# Shaping a nanobody against an EthD family reductase

A glutamate sits at the end of a helix on the target, an EthD family reductase from Rhodococcus, offering a negative charge beside a patch of methionines and phenylalanines. All structures and binding effects described here are predicted by computation, and none has been measured.

Target sequence: MYRLVAAYNHPEDPEKFLEHYRNVHSKLALKQQGIRNYEWGVCSTPDGSTPPHFLVAVCDWDSKEAMLADMASPEGQQGAADLENFAQAGVSFDFYEITKDI

Starting nanobody: QVQLQESGGGLVQPGGSLRLSCAASGFDLIMYSMYWVRQAPEKGLEWVSTIRAFTDITYYKDSVKGRFTVSRDNAKNTLYLQMNSLKPEDAAQYYCARSDQNFTPREDFDYRGQGTQVTVSS

Computed backbone of the complex, before any changes:
């Protein structure tokens, strides 16, 4: 299993970010044929302080090759292009092969 | 180790064309947003063009828009800048650079090459 973690920086307008993410971006992401798991959440901290990121999304594929095929597809290109519509504060991506200890 | 090596610079007349290449090793180009930046004598680095990670989405500085085209060949792991209708003000050392973020409005980078010189003379 190959995983992408996308960490979105705090936007200028969090409500507008969430409205677009929930109603548009997440649905575009789900059009990718190779995705095996897709989940996201608004970040928090145990003590109520401001977390380093606003929203984290996690996406899984069977392999690095499956992920690259989705990224090259029209569906993947549409999802990446949509970042301009809501992620003006930026987003970072981390990729890794999953190691499961449970 | 990450390395970027620019080539294809040279002397050209105004209105001429050049194609710059940037060979990457130690990482896959498609994984990062890539920049072309340039530096003229006694000037700071100037952003020229971006190609977004995983996409064919490109951005250009207004002064080069319509004249310059950034592209990449993922099989060769090589970034290109096609420069047409060159002007004396385009003369500079050109660098390719790798973003430290997958998507950002800033031209922040963690690696660049040694550059290639573009000279435009009448």

Residues are numbered sequentially along each chain, not by an antibody scheme. The glutamate, target Glu84, initially forms a salt bridge with binder Arg52 and a hydrogen bond with binder Tyr59, both in the CDR2 loop. Binder Phe54 rests against target Met71, Phe93 and Phe95. CDR3 lies along a target loop and strand, while CDR1 reaches target Lys64 and Phe95.

Each design makes one or more swaps in the incumbent, the best binder so far, and is compared with it.

## CDR2 and its neighbours in CDR3

What does A53L do in CDR2, where binder Ala53 has no lasting contact with the target?

Result: The modelled interface improves, and this design becomes the incumbent. Leu53 reaches target Phe93, and the added nonpolar contact probably helps. Binder Phe54 gains contact with target Ala80 and binder Gln101 hydrogen-bonds to target Asn9, although binder Arg52 loses its bond to the target's Ala80 backbone.

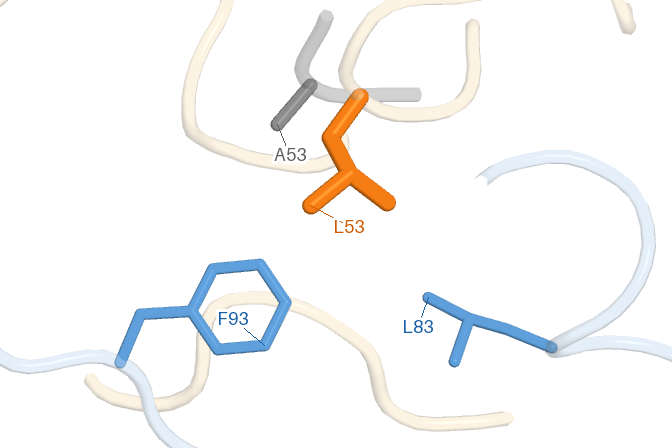
A53L beside target Leu83 and Phe93, with the old side chain in gray, the new one in orange and target residues in blue. Only one of the repeated predictions is pictured each time, with dashes for its possible hydrogen bonds; the text goes by what most predictions agree on, which may be fewer bonds.

How does I57K/F103M fare? Binder Ile57 touches target Ala81, while Phe103 in CDR3 nestles among target Leu83, Glu84, Ala87 and Val91, sharing a backbone hydrogen bond with the valine.

Result: Predicted binding is reduced. Lys57 forms a salt bridge with target Glu84, but Met103 keeps only target Leu83 and Glu84, and nearby CDR3 residues release target Phe93 and Gln88. A flexible methionine may brace the loop less well than a ring.

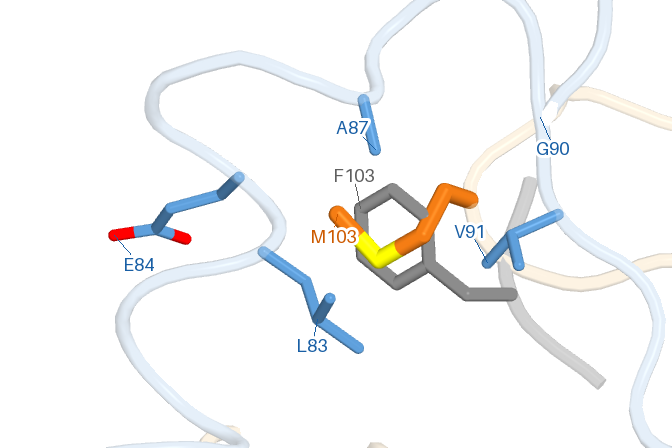
F103M among target Leu83, Glu84, Ala87, Gly90 and Val91.

What about F54L/I57R/F103R? Besides those same two positions, it changes binder Phe54, which touches target Met67, Met71, Ala80 and Phe93 and makes a backbone hydrogen bond to target Gln77.

Result: This is a far poorer predicted binder, with no reliable placement on the target. Removing both rings from largely nonpolar surroundings is a plausible cause, though no swap can be singled out.

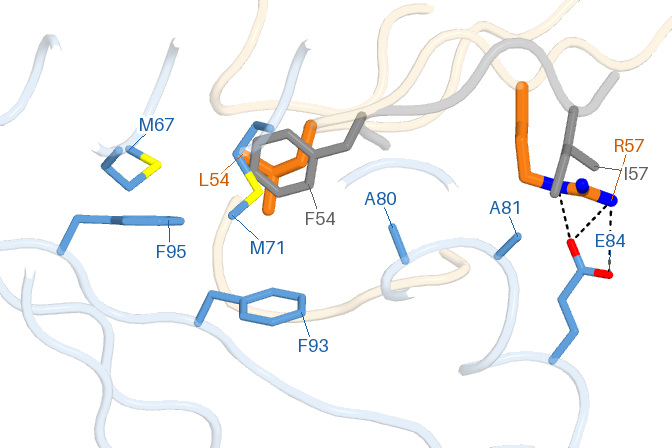
F54L and I57R near target Met67, Met71, Ala81, Glu84 and Phe93.

What happens with I57W alone, where binder Ile57 meets target Ala81?

Result: Predicted affinity decreases sharply, and the binding geometry becomes uncertain. Tryptophan may be too bulky for this spot against the helix.

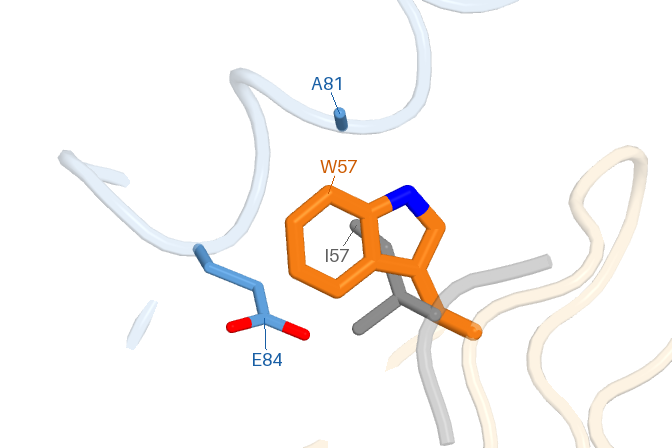
I57W beside target Ala81 and Glu84.

How does F54Y/Q101V/F103I compare? Binder Phe54 lies against the target's methionines, binder Gln101 bonds to target Asn9, and binder Phe103 sits between target Leu83 and Val91.

Result: The design is predicted to bind much more weakly, and no trustworthy complex emerges. A hydroxyl in a greasy patch, a lost hydrogen-bonding group and a missing ring could each contribute.

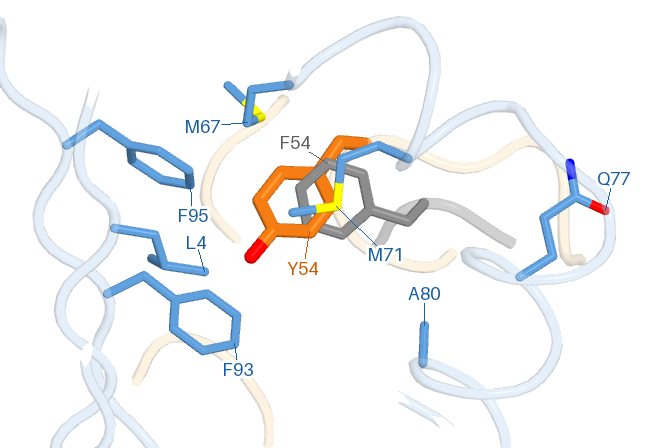
F54Y among target Met67, Met71, Gln77, Phe93 and Phe95.

What follows from T55R/D100H, given that binder Thr55 touches target Ala80 and Ala81 and binder Asp100 only grazes target Ser92?

Result: Predicted binding is greatly reduced, leaving the nanobody's position unresolved. Arginine may crowd the helix where a small threonine fits, but the histidine's share is unknown.

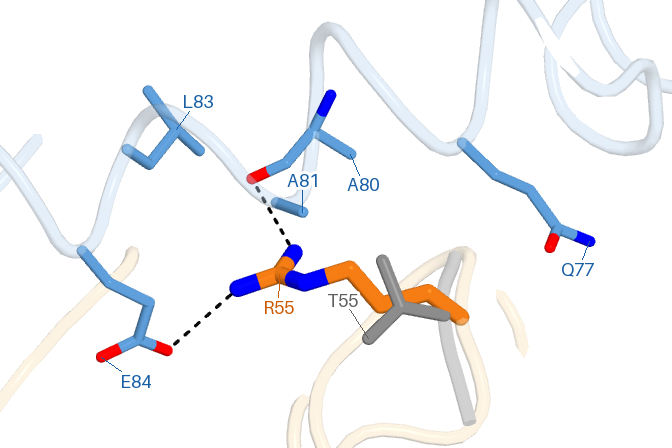
T55R near target Gln77, Ala80, Ala81 and Glu84.

## CDR3 along the target's loop and strand

What does D100E/Q101E/P105Q bring? Binder Asp100 skims target Ser92, binder Gln101 hydrogen-bonds to target Asn9, and binder Pro105 leans on target Gln88.

Result: Predicted affinity increases, and all three swaps join A53L in the incumbent. Glu100 has no steady partner, while Glu101 keeps the bond to target Asn9 and adds contact with target Val91. Gln105 stays against target Gln88 and now bonds to it backbone to backbone. Proline lacks a backbone NH, so replacing it may enable that bond, although the swaps are not tested separately.

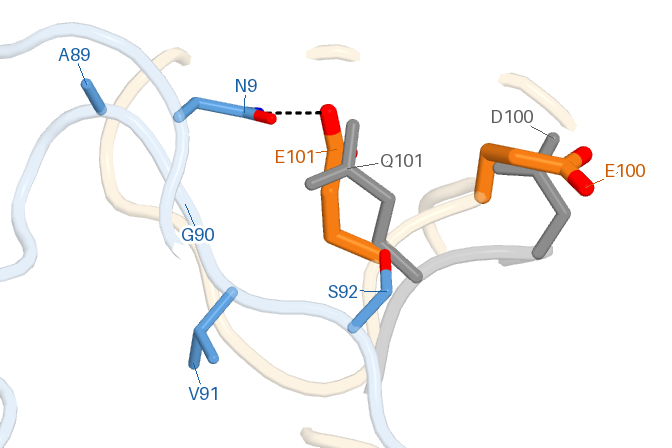
Q101E and D100E near target Asn9, Val91 and Ser92.

And N102D/F103Y/R106G? Binder Asn102 bonds to the backbone of target Val91 and Phe93, binder Phe103 occupies its niche by target Leu83, and binder Arg106 touches target Ala89 and bonds to its backbone.

Result: The modelled interface deteriorates severely, with no dependable arrangement of the two chains. Aspartate lacks asparagine's side-chain hydrogen-bond donor and glycine loosens a loop, so either may matter, as may the added hydroxyl.

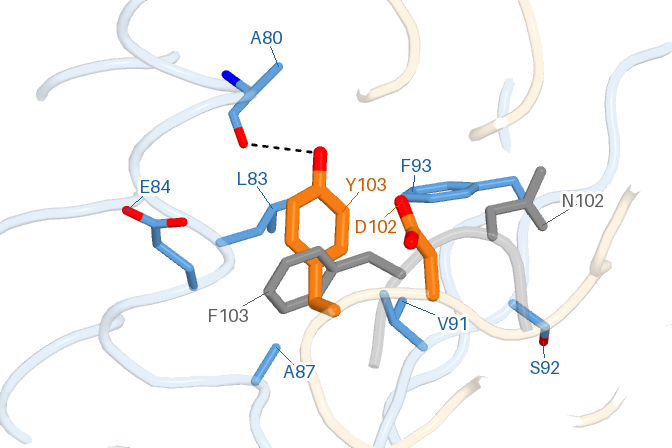
F103Y and N102D beside target Leu83, Glu84, Val91 and Phe93.

## Against the target's helices

What is the effect of R52W, at the binder arginine that forms a salt bridge with target Glu84?

Result: The nanobody is predicted to bind far more weakly. Trp52 touches target Leu83 and bonds to the backbone of target Ala80, but the salt bridge is gone. Despite small gains elsewhere, binder Asn102 loses target Phe93 and binder Glu101 loses target Val91. Both the lost charge and the extra bulk probably count.

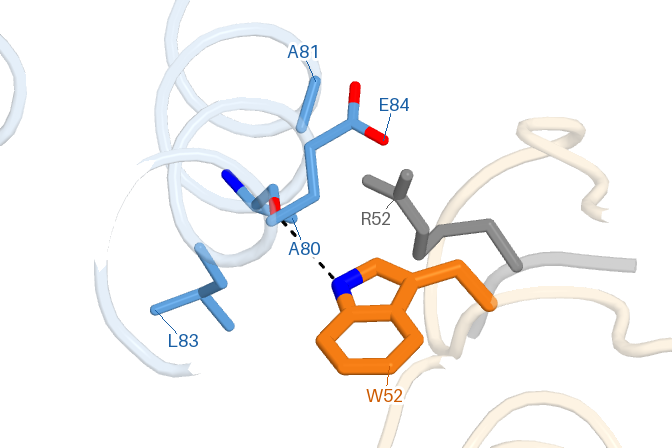
R52W beside target Ala80, Ala81, Leu83 and Glu84.

Where does F54V/F103P lead? Binder Phe54 now contacts target Met71, Ala80 and Phe93, and binder Phe103 still lies against target Leu83, Glu84, Ala87 and Val91.

Result: Predicted affinity falls steeply, and no convincing bound structure is found. The smaller side chains probably leave nonpolar surface uncovered, and proline may also disturb the backbone pairing with target Val91.

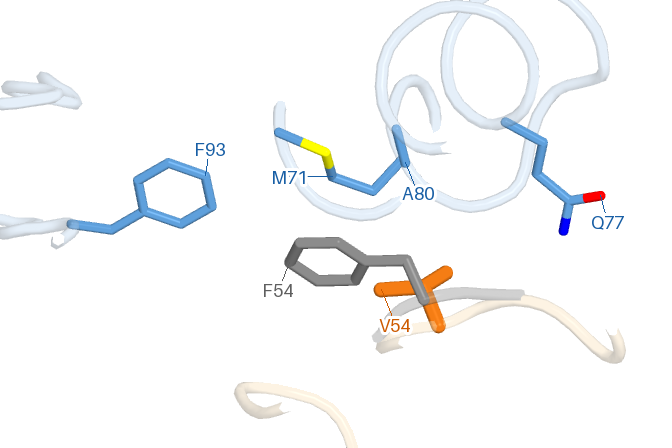
F54V, overlaid on the incumbent's pose, with target Met71, Gln77, Ala80 and Phe93.

## The target's exposed backbone

What comes of T104V, where binder Thr104 hydrogen-bonds to the backbone of target Gln88?

Result: It is a much poorer predicted binder that cannot be placed with confidence. Valine is about threonine's size but has a methyl in place of the hydroxyl, which suggests that the hydroxyl's hydrogen bonding matters.

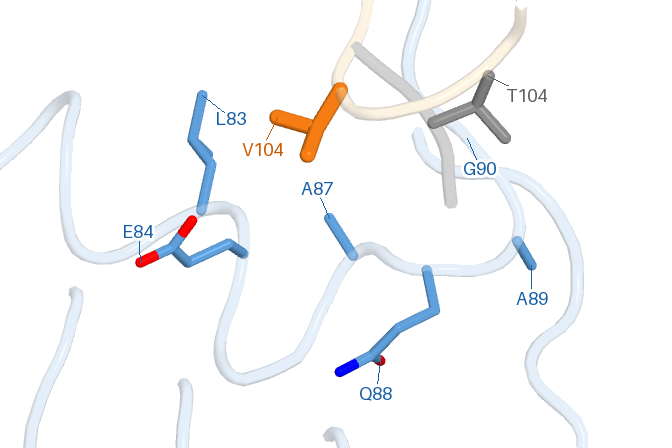
T104V near target Ala87, Gln88, Ala89 and Gly90.

How does N102R/T104N/R106E perform? Binder Asn102 bonds to the target backbone at Val91 and Phe93, binder Thr104 at Gln88, and binder Arg106 at Ala89.

Result: The modelled interface deteriorates markedly. Arg102 lies against target Phe93 and Phe95, Asn104 merely brushes target Gly90, and Glu106 finds no stable contact. The old residues' backbone bonds vanish, as do the hydrogen bonds of binder Glu101 and Gln105, so the new packing seems a poor trade.

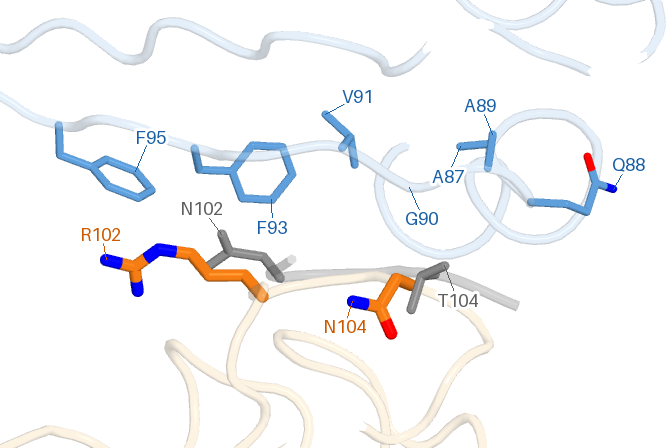
N102R and T104N along target Gln88, Gly90, Val91, Phe93 and Phe95.

What of N102R/Q105R, which replaces binder Asn102 on the target strand and binder Gln105 at target Gln88?

Result: Predicted binding is strongly reduced. Arg102 touches target Phe93 and Phe95 and retains a bond to the former's backbone, but loses the pairing with target Val91. Arg105 makes no lasting contact, and binder Arg106 loses its bond to target Ala89. The long side chains may unseat CDR3.

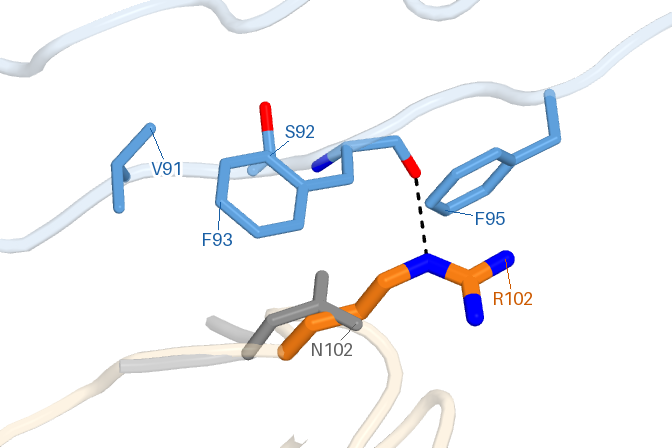
N102R beside target Val91, Ser92, Phe93 and Phe95.

## Across the three binder loops

What changes with M31I/Q105S? Met31 in CDR1 touches target Phe95, and binder Gln105 pairs its backbone with that of target Gln88.

Result: The design is predicted to bind more tightly, and both swaps enter the incumbent. Ile31 and Ser105 keep their predecessors' contacts, while binder Phe54 regains target Met67. Such similar contacts do not clearly explain the gain or show which swap provides it.

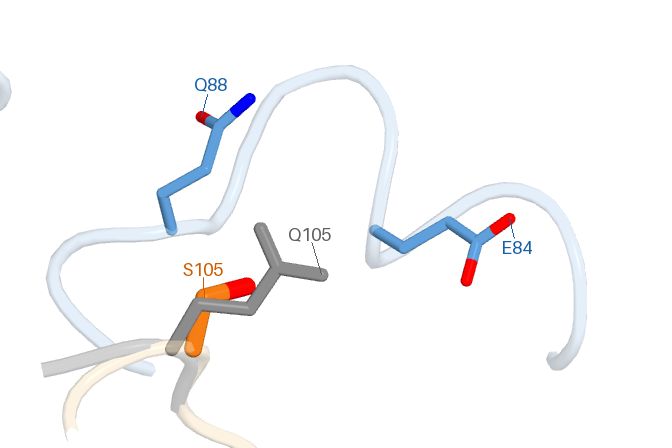
Q105S near target Glu84 and Gln88.

Does R52K make a difference? Binder Arg52 now bonds to the backbone of target Ala80 and Ala81 as well as pairing with target Glu84.

Result: Predicted binding is essentially unchanged, and the incumbent keeps its arginine. Lys52 preserves the salt bridge and the bond to target Ala81. Set beside the tryptophan result, this suggests that a flexible, positive side chain is the main need.

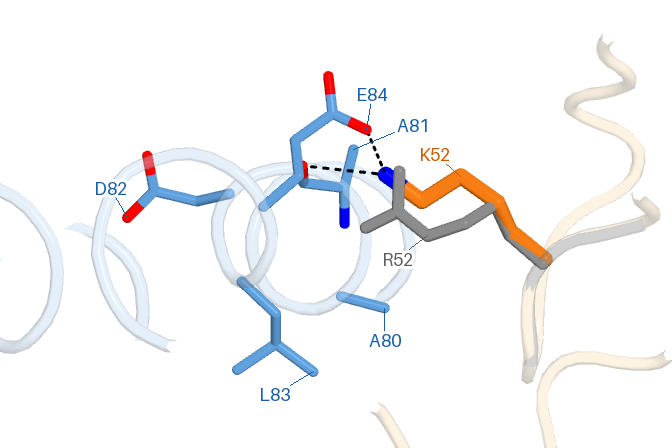
R52K beside target Ala80, Ala81 and Glu84.

How does E101S/F103Y turn out? Binder Glu101 bonds to target Asn9 and touches target Gly90 and Val91, while binder Phe103 holds its usual place between helix and strand.

Result: Predicted affinity decreases. Ser101 barely reaches the former partners, and Tyr103 keeps the backbone bond to target Val91 but no longer packs against it. These losses seem to outweigh a salt bridge from binder Asp28 to target Lys64 and an added bond from binder Ser105 to target Gln88.

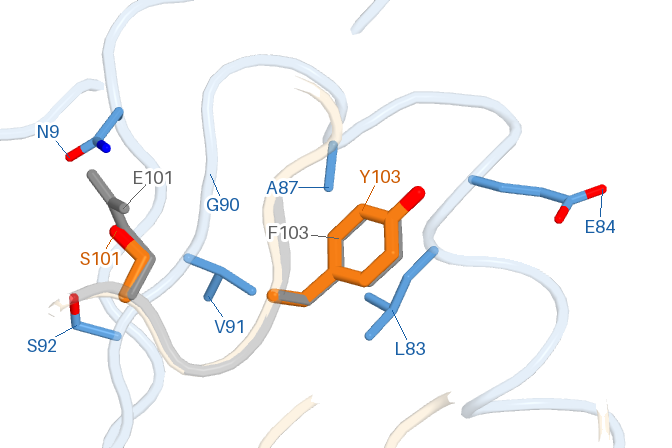
F103Y and E101S among target Asn9, Leu83, Glu84, Ala87 and Val91.

What does T55A/N102I do? Binder Thr55 now rests on target Gln77, and binder Asn102 runs along target Val91, Ser92 and Phe93, bonding to the strand's backbone.

Result: This is a far poorer predicted binder, without a credible docked position. Isoleucine's side chain cannot hydrogen-bond to the strand, a likely cost, though the alanine may contribute too.

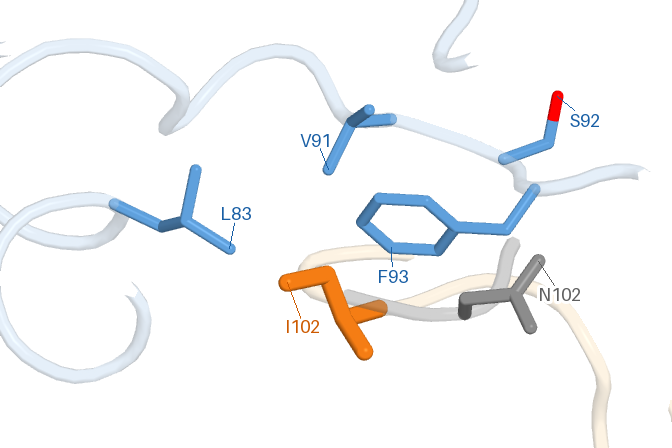
N102I near target Leu83, Val91, Ser92 and Phe93.

What happens with I31D, where binder Ile31 lies against target Phe95?

Result: Predicted binding is drastically reduced, and the complex is no longer modelled reliably. A short, charged aspartate is probably ill suited to an aromatic surface that accepts methionine or isoleucine.

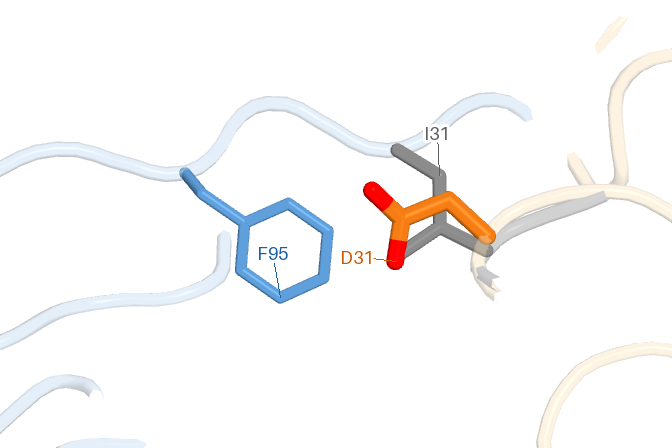
I31D, overlaid on the incumbent's pose, beside target Phe95.

## The whole interface

The best design overall carries M31I/A53L/D100E/Q101E/P105S and is a far better predicted binder than the starting nanobody, with a confidently modelled interface.

Final sequence: QVQLQESGGGLVQPGGSLRLSCAASGFDLIIYSMYWVRQAPEKGLEWVSTIRLFTDITYYKDSVKGRFTVSRDNAKNTLYLQMNSLKPEDAAQYYCARSEENFTSREDFDYRGQGTQVTVSS

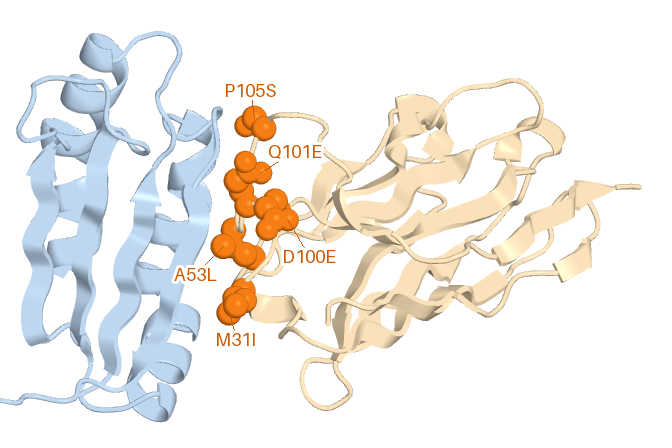
The final complex, with the target in pale blue, the binder in pale orange and side chains that differ from the start as orange spheres.

What does this target want from a binder? The predictions favor nonpolar cover for its greasy patch: binder Ile31 on target Phe95, binder Leu53 on target Phe93, and binder Phe54 on target Met67 and Met71. Binder Phe103 fills the niche by target Leu83 and Val91. Every design replacing either binder phenylalanine is predicted to bind more weakly, although each also carries other swaps.

Opposite target Glu84, the predictions favor arginine or lysine at binder position 52. Along the target's loop and strand, they favor a hydrogen-bonding CDR3, with Asn102, Thr104, Ser105 and Arg106 holding the target backbone and Glu101 reaching target Asn9.

Single swaps argue against aspartate at binder position 31, tryptophan at 52 or 57, and loss of the hydroxyl at 104. Combined swaps warn, less directly, against replacing binder Thr55 or Asn102, and against accepting new side-chain contacts at the cost of CDR3's hold on the target backbone.